The target is a phage tail assembly chaperone-like domain-containing protein from Pseudomonas, and the sequence shown may be only one domain of it: MDIERSWRDAELVGCIWLRDRHRDQLELGVDTVLTAEQFTELLLYMQALRDWPQSGNFPASSKRPNGPVFLPNLKGEL

The binder is an antibody Fv, a heavy and a light variable domain, and its starting sequence is: VH: QVQLQESGPGLVEPSGTLSLTCAVSGGSYSINVTWTWVRQTPGTGLEWIGEINYNGKTSYNPSLKSRVTISVDKSKNQFSLKLSSVIAADTAAYYCARLNVVKPGEIYWGQGTLVTVSS VL: DIQMTQSPSSLSASVGDRVSITCRASQNIYNVLNWYQQKPGKAPKLLINANRPSHSGVPSRVSGSGSGTDFTLTISSLQSEDFATYYCQQFYDLPETFGQGTKVEIK

The two are predicted to dock like this:
């Protein structure tokens, strides 16, 4: 379903920005905004998003991968 | 191994509140877990009651929506069902289930518990 | 609500028979459908998710097919453990809904 692929692509854009920031913060040796556990949750969500079109739940929007609770707040900083 | 067990009173008076708890043992917490209640009667068959996801978002069957509350206590690995203003038609076997939306073949069910609404 | 119509409501069969159970959705649900087996006094057991076996323990004789509105569960060679009631469930749209069941009985 094109709607569900578009949703997945849009979600990945925000996640990529947050992943890249976390890695930059680690490289610079500064305090990270995400905890190590939160970063793991972000990566798991990104993997679930990449796999969404192959899921047995696709294209049911009620069964989309769940985003981490911290994600909406941080995406507002984009 | 994930195991689910329903508990709660088996008998509820008409107009009262049906209250059940599902204890989950095993398995890890995941942002993709969804907790679900389903009931079954010979007359109506299997009926989806509603669900709650890891983020606390609930979805309820419109036929029951005004009377249903589903909640989760992550610290106890438990989730609950409350159905208010019960009537005889609410007599059913109640099942809890836990699913993972990124592993759709992995659905774990409780054994079920019969709840009777009777005066 | 998406209505699921299952047929037949019951059937009698012998060990070794091929049986087919059909499920029709009132609107397109793509392949977003589960098949469950339930024995008396037990919770439903997921067999088929989106036409695929739900786990490695599902016997190869059990298969699901169909898309859109018409779906079939097939047991190619019935075994003694297959006598049970079978349900389809759509999970494309809320509320999730089930068929009324098909009881498979020993002839």
């Amino acid at each position: 379903m094109d709607i569900e692929r578009s949703w997945r692509d849009a979600e990945l854009v925000g996640c990529i920005w947050l992943r890249d920031r976390h890695r930059d913060q680690l490289e610079l040796g500064v305090d990270t905004v995400l905890t190590a556990e939160q970063f793991t949750e972000l990566l798991l969500y990104m993997q679930a998003l990449r796999d969404w079109p192959q899921s047995g739940n696709f294209p049911a929007s009620s069964k989309r991968p769940n985003g981490p609770v911290f994600l909406p707040n941080l995406k507002g900083e984009l | 191994q994930v195991q689910l067990q329903e508990s709660g009173p088996g008998l509820v008076e008409p107009s009262g509140t049906l209250s059940l708890t599902c204890a989950v043992s095993g398995g890890s917490y995941s942002i993709n877990v969804t907790w679900t209640w389903v009931r079954q009667t010979p007359g109506t068959g299997l009926e989806w009651i509603g669900e709650i996801n890891y983020n606390g978002k609930t979805s309820y069957n419109p036929s029951l929506k005004s009377r249903v509350t589903i909640s989760v206590d992550k610290s106890k690995n438990q989730f609950s069902l409350k159905l208010s203003s019960v009537i005889a038609a609410d007599t059913a076997a109640y099942y809890c289930a836990r699913l993972n939306v990124v592993k759709p073949g992995e659905i774990y069910w409780g054994q079920g518990t019969l709840v009777t609404v009777s005066s | 609500d998406i209505q699921m119509t299952q047929s037949p409501s019951s059937l009698s069969a012998s060990v070794g028979d091929r049986v087919s159970i059909t499920c029709r959705a009132s609107q397109n649900i793509y392949n977003v459908l589960n098949w469950y087996q339930q024995k008396p006094g037990k919770a439903p057991k997921l067999l088929i998710n989106a036409n695929r076996p739900s786990h490695s323990g599902v016997p190869s004789r059990v298969s699901g097919s169909g898309s859109g509105t018409d779906f079939t569960l097939t047991i190619s060679s019935l075994q003694s453990e297959d006598f049970a009631t079978y349900y389809c469930q759509q999970f494309y749209d809320l509320p999730e809904t089930f068929g009324q069941g098909t009881k498979v009985e020993i002839k």

Antibody residues are numbered sequentially along each chain. The binding site combines a helical face (E41, L44, Y45, A48) with a long loop running from S55 to V69, and M1 lies nearby. At the start, the heavy chain covers the helix and the far part of the loop. Its I31 sits against the target's E41 and P68, its N55 reaches G67 and V69, and its E51 forms a salt bridge with K63. The light chain covers the near part, with Y30 and Y92 on P59, F91 on N57 and K63, and E96 in a second salt bridge with K63.

All structures and binding outcomes here are computer predictions, and none has been measured in a laboratory.

Each mutant below is compared with the working design, meaning the best one so far.

### Heavy I31G with light A50Y

What verdict would you give heavy I31G plus light A50Y for binding the target?

Unfavourable; predicted binding goes down by a large margin, and the working design stays as it was. Heavy I31, in CDR-H1, rests on the target's E41 and P68, and its backbone hydrogen-bonds to N66. Light A50, in CDR-L2, is a small residue against G56. With both substitutions, the model no longer settles on a reliable placement, so there are no new contacts to read. Glycine removes the whole greasy side chain at 31, while tyrosine puts a large ring where a methyl group sat. Either could plausibly do harm, but the pair was tested together.

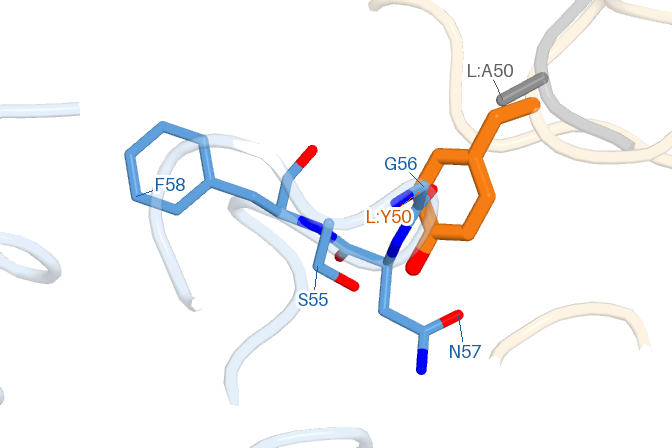
Light A50Y laid onto the earlier design's pose, with the old side chain in gray, the new one in orange, and target residues S55, G56, N57 and F58 in blue. Only one of the repeated predictions is pictured each time, with dashes for its possible hydrogen bonds; the text counts only contacts that most of the models share.

### Heavy I31N with light Y30W, A50I and L94H

Tell me whether heavy I31N, light Y30W, light A50I and light L94H together leave the binder binding the target better or worse than the working design.

Worse, and by a wide margin in the prediction, so none of the four is kept. Before the change, heavy I31 covers E41 and P68, light Y30 (CDR-L1) lies on P59, light A50 touches G56, and light L94 (CDR-L3) sits on S62. Afterwards, none of these positions has a dependable pose. Asparagine is polar where isoleucine was greasy, which may suit position 31 poorly, but four simultaneous substitutions cannot be untangled.

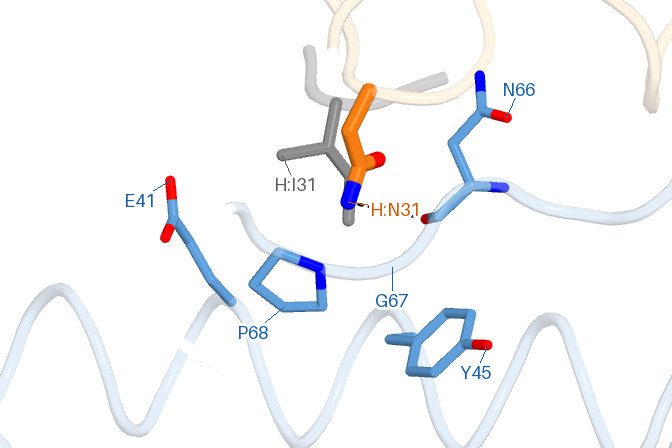
Heavy I31N, shown with target residues E41, Y45, N66, G67 and P68.

### Heavy E51D

Is the heavy E51D variant an improvement over the working design for binding the target?

No, it's predicted to be on par, and the working design keeps E51. This CDR-H2 glutamate forms a salt bridge with the target's K63. Aspartate carries the same negative charge on a shorter side chain, and only a marginal contact with K63 remains. The weakened contact has no visible cost, perhaps because light E96 also pairs with K63 in the working design.

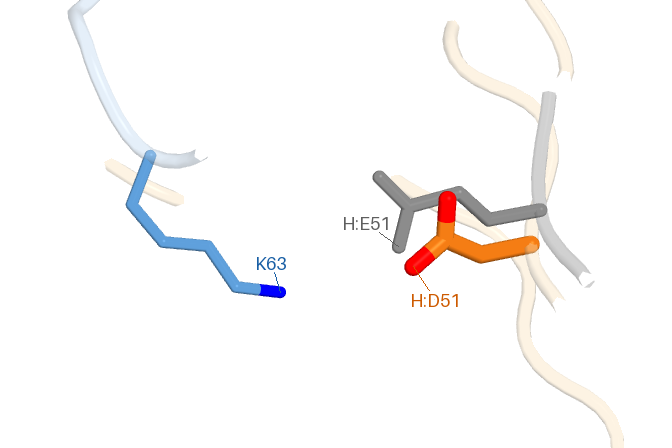
Heavy E51D, shown with target residue K63.

### Heavy P104V

Does heavy P104V strengthen how the binder holds onto the target?

No, predicted binding stays roughly where it was, and P104 remains. This CDR-H3 proline touches the target's G56 and N57. Valine keeps N57 but gives up G56. Both side chains are small and nonpolar, which may be why one replaces the other so quietly.

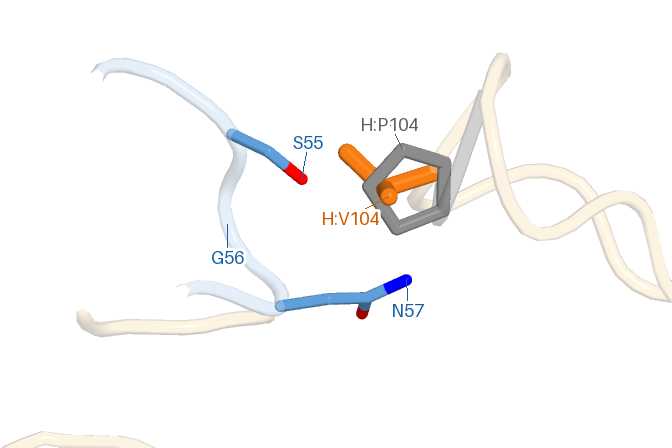
Heavy P104V, shown with target residues S55, G56 and N57.

### Heavy I31V and N55D with light R52G and E96W

What verdict would you give heavy I31V, heavy N55D, light R52G and light E96W, made together, for binding the target?

Unfavourable; predicted binding falls sharply, and the working design is unchanged. Heavy I31 sits on E41 and P68. Heavy N55, in CDR-H2, uses its side chain to hydrogen-bond to the backbone of G67 and also touches V69. Light R52 has only a faint contact with Q54, while light E96 forms a salt bridge with K63. The mutant yields no trustworthy pose for any of them. Trading E96 for tryptophan removes a negative charge facing a lysine, a plausible source of harm, though the other three substitutions share the suspicion.

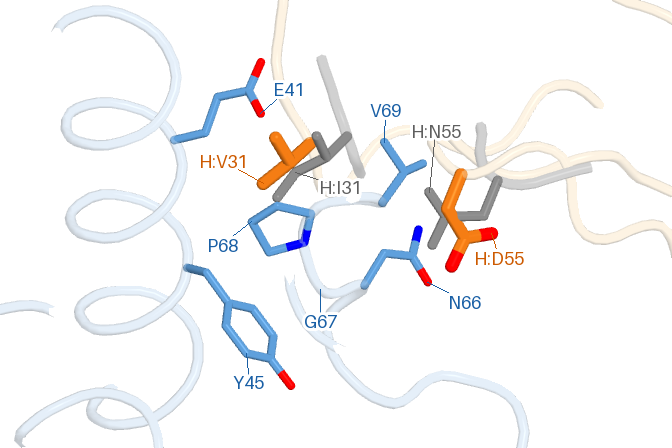
Heavy I31V and N55D, shown with target residues E41, Y45, N66, G67, P68 and V69.

### Heavy V102I

Tell me whether heavy V102I leaves the binder binding the target better or worse than the working design.

Neither; predicted binding looks about equal, and V102 stays for now. This CDR-H3 valine touches the target's A48 on the helix and P65 in the loop. Isoleucine holds P65 but loses A48. The two side chains are close relatives, both greasy and branched, so a small effect is unsurprising.

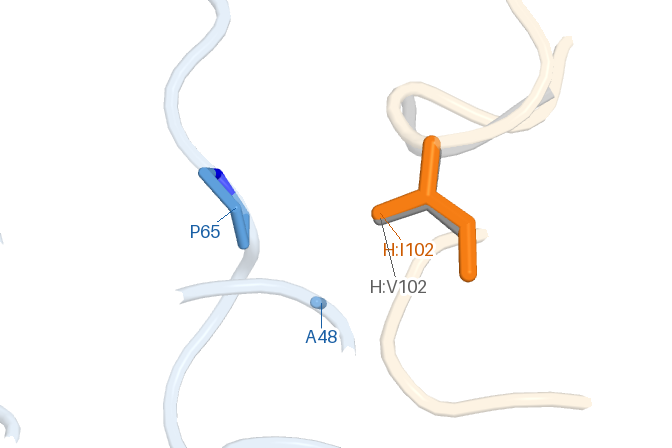
Heavy V102I, shown with target residues A48 and P65.

### Heavy N55Y and V102I with light R52Y and L94Q

Is the variant carrying heavy N55Y, heavy V102I, light R52Y and light L94Q an improvement over the working design for binding the target?

Yes, a predicted improvement, and all four substitutions are carried forward. The largest change in contacts is at heavy 55. Asparagine reached G67 and V69, whereas tyrosine spreads over E41, N66, G67, P68 and V69 and hydrogen-bonds to E41. Nearby, heavy I31 gives up P68 but gains L44 and Y45, and the backbone of heavy V33 now bonds to N66. The others do less: I102 just grazes A48, light Y52 has no lasting contact, and light Q94 stays on S62 as L94 did. Tyrosine's large, partly polar ring may explain the gain, but the group was tested as one. V102I alone had made no clear difference.

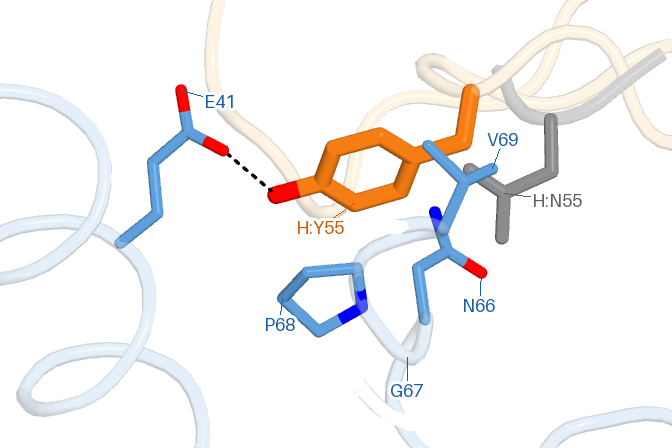
Heavy N55Y, shown with target residues E41, N66, G67, P68 and V69.

### Heavy Y55W

Does heavy Y55W strengthen how the binder holds onto the target?

No, predicted binding gets much weaker, and Y55 stays. In the working design, Y55 hydrogen-bonds to the target's E41 and lies across the loop from N66 to V69. With tryptophan, the model finds no reliable arrangement. Tryptophan is also aromatic, but it is bulkier and lacks tyrosine's hydroxyl, so an aromatic ring alone may not be enough here.

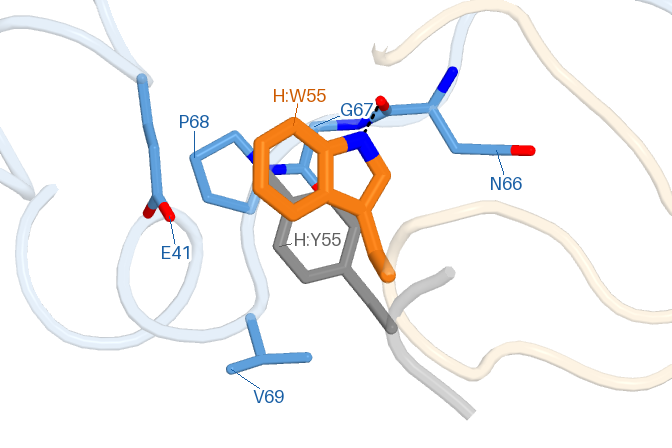
Heavy Y55W, shown with target residues E41, N66, G67, P68 and V69.

### Heavy W35Y

What verdict would you give heavy W35Y for binding the target?

Neutral; predicted binding is flat, and W35 is retained. Position 35 lies in CDR-H1 but has no steady contact with the target, either as tryptophan or as tyrosine. The one recorded shift is at neighbouring heavy N32, whose side chain loses its hydrogen bond to the backbone of N66. That loss appears to matter little here.

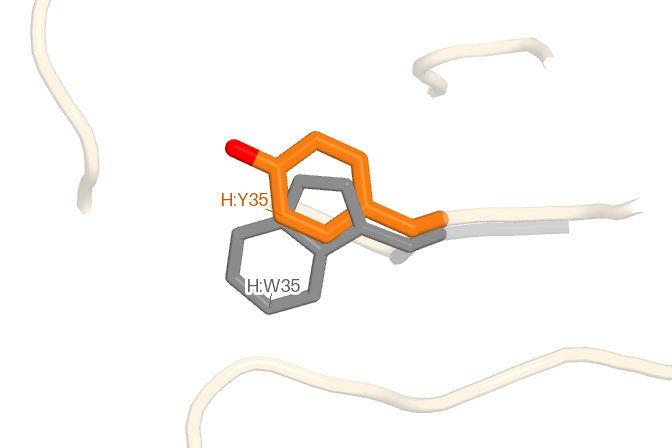
Heavy W35Y, with no target residue close enough to be drawn.

### Light F91Y

Tell me whether light F91Y leaves the binder binding the target better or worse than the working design.

Neither; the prediction puts them about level, and F91 stays. This CDR-L3 phenylalanine lies against the target's N57 and K63. Tyrosine keeps both contacts, and its side chain adds a hydrogen bond to the backbone of G56. The extra bond brings no clear gain, and the contacts don't say why.

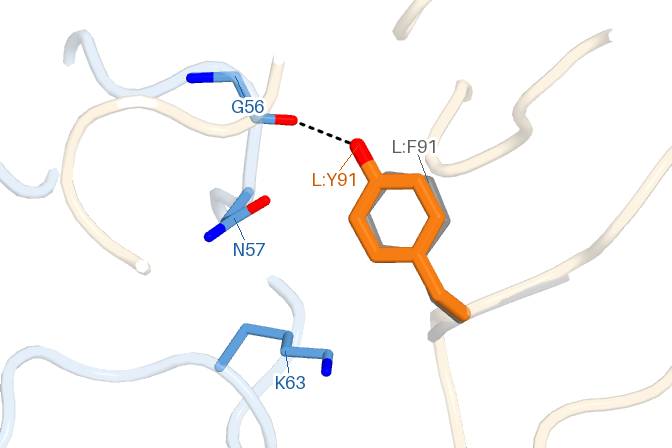
Light F91Y, shown with target residues G56, N57 and K63.

### Light Y30K with V32F

Is the variant with light Y30K and light V32F an improvement over the working design for binding the target?

No, it's a large step backward in the prediction, and neither substitution is kept. Both positions are in CDR-L1. Y30 covers the target's M1 and P59, while V32 touches A60. Lysine at 30 has no stable contact, though F32 reaches both P59 and A60. Elsewhere, heavy I31 loses E41, the salt bridge between heavy E51 and K63 disappears, and light Y92 leaves A60. A few new contacts appear, but they don't make up the difference. A charged lysine is a poor match for the greasy M1 and P59, which may contribute, although V32F could share the blame.

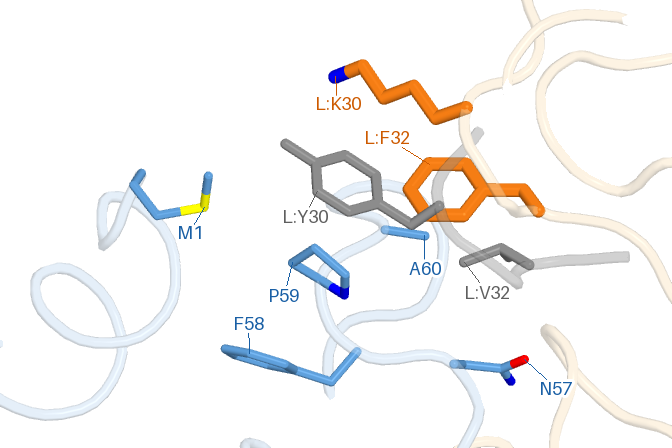
Light Y30K and V32F, shown with target residues M1, N57, F58, P59 and A60.

### Light Y30L with Y92L

Does the pair light Y30L and light Y92L strengthen how the binder holds onto the target?

No, predicted binding stays roughly where it was, so both tyrosines remain. Y30 touches M1 and P59, and L30 keeps only P59. Y92, in CDR-L3, touches P59 and A60, and L92 keeps only A60. Light V32 also loses A60. Leucine is smaller than tyrosine but still greasy, which may be enough for this nonpolar patch.

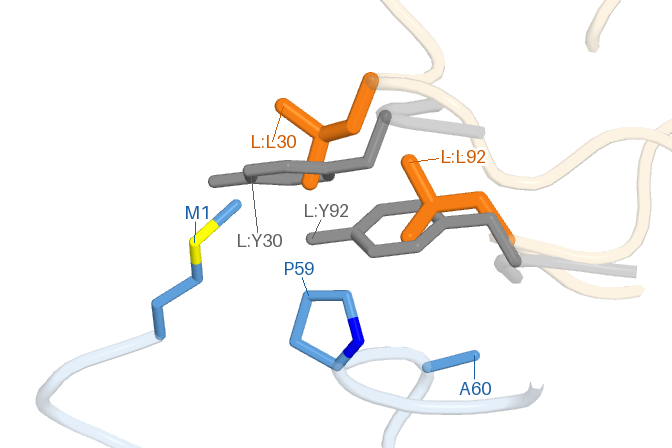
Light Y30L and Y92L, shown with target residues M1, P59 and A60.

### Heavy I31M

What verdict would you give heavy I31M for binding the target?

Neutral; predicted binding is flat, and I31 stays. Isoleucine touches the target's E41, L44 and Y45, and its backbone bonds to N66. Methionine keeps all of this and adds P68. Both side chains are nonpolar and similar in size, so this is a gentle exchange.

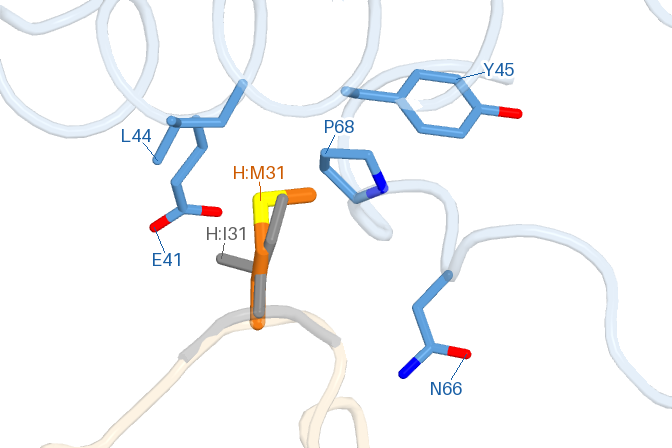
Heavy I31M, shown with target residues E41, L44, Y45, N66 and P68.

### Light F91L

Tell me whether light F91L leaves the binder binding the target better or worse than the working design.

Better, according to the prediction, and L91 is carried forward. Phenylalanine touched N57 and K63, whereas leucine keeps only K63. Light V32 picks up N57 instead. The contact count alone doesn't explain the gain, but a smaller, non-aromatic side chain may fit better here.

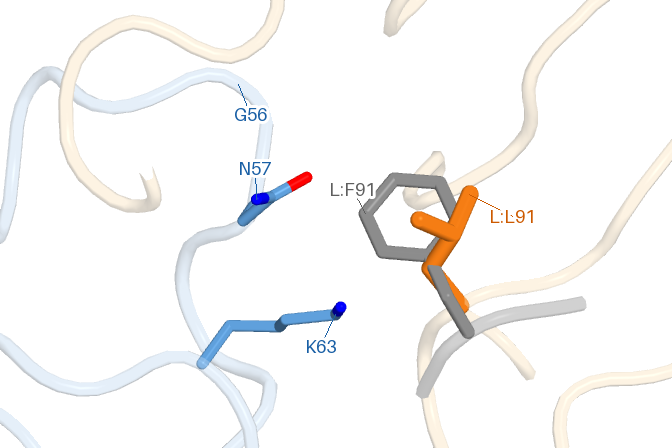
Light F91L, shown with target residues G56, N57 and K63.

### Heavy V33R with T34Y

Is the variant with heavy V33R and heavy T34Y an improvement over the working design for binding the target?

Yes, a predicted improvement, and both substitutions join the working design. These are CDR-H1 neighbours. At 33, the backbone bond to N66 survives the change from valine to arginine. At 34, threonine only brushed N66, while tyrosine hydrogen-bonds to K63. There are losses too: heavy I31 leaves Y45, the N32 side chain drops its bond to the N66 backbone, and the V101 backbone drops its bond to N57. The new polar contact with K63 may outweigh them, but the pair was not separated.

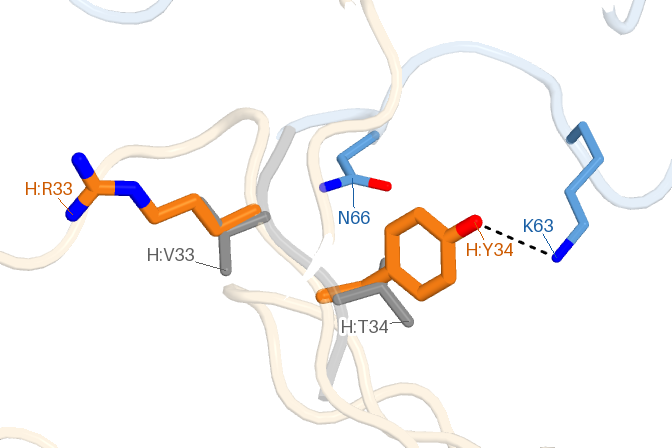
Heavy V33R and T34Y, shown with target residues K63 and N66.

### The best design

That last mutant is the best overall, and it is predicted to bind far better than the starting antibody. It carries heavy V33R, T34Y, N55Y and V102I, and light R52Y, F91L and L94Q: VH: QVQLQESGPGLVEPSGTLSLTCAVSGGSYSINRYWTWVRQTPGTGLEWIGEINYYGKTSYNPSLKSRVTISVDKSKNQFSLKLSSVIAADTAAYYCARLNVIKPGEIYWGQGTLVTVSS VL: DIQMTQSPSSLSASVGDRVSITCRASQNIYNVLNWYQQKPGKAPKLLINANYPSHSGVPSRVSGSGSGTDFTLTISSLQSEDFATYYCQQLYDQPETFGQGTKVEIK

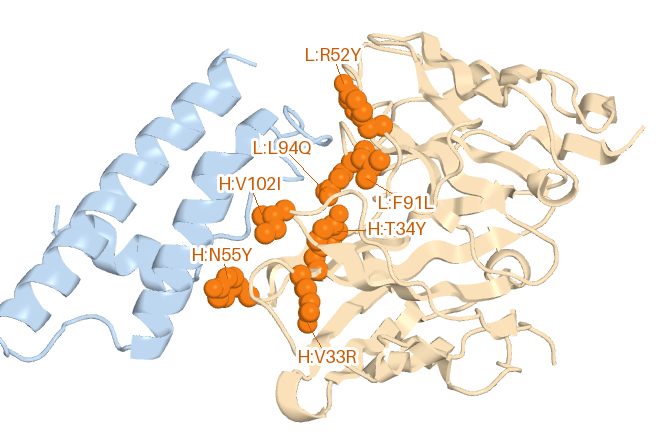
The whole final complex, with the target in pale blue, the binder in pale orange, and the side chains that differ from the start as orange spheres.

### What this target wants from a binder

The predictions favor a greasy side chain at heavy 31, against the target's E41 and L44. Isoleucine and methionine perform alike, while glycine, asparagine and valine appear only in groups that fail. At heavy 55, they favor tyrosine, which spans E41 and the loop from N66 to V69. It arrived in a successful group, and tryptophan alone is much worse.

K63 attracts negative or polar partners: heavy E51, light E96 and, in the final design, heavy Y34. Shortening E51 to aspartate costs nothing visible, and the tests of E96 and Y34 came with other changes, so no single partner is proven essential.

On the light chain, position 30 favors a nonpolar or aromatic side chain near M1 and P59. Leucine is tolerated there alongside Y92L, while lysine appears in a failing pair. At light 91, leucine is preferred over phenylalanine or tyrosine. Keeping alanine at light 50, beside G56, is the cautious choice, since both larger replacements came in failing groups. In CDR-H3, small nonpolar side chains at 102 and 104 serve, with little to separate those tried.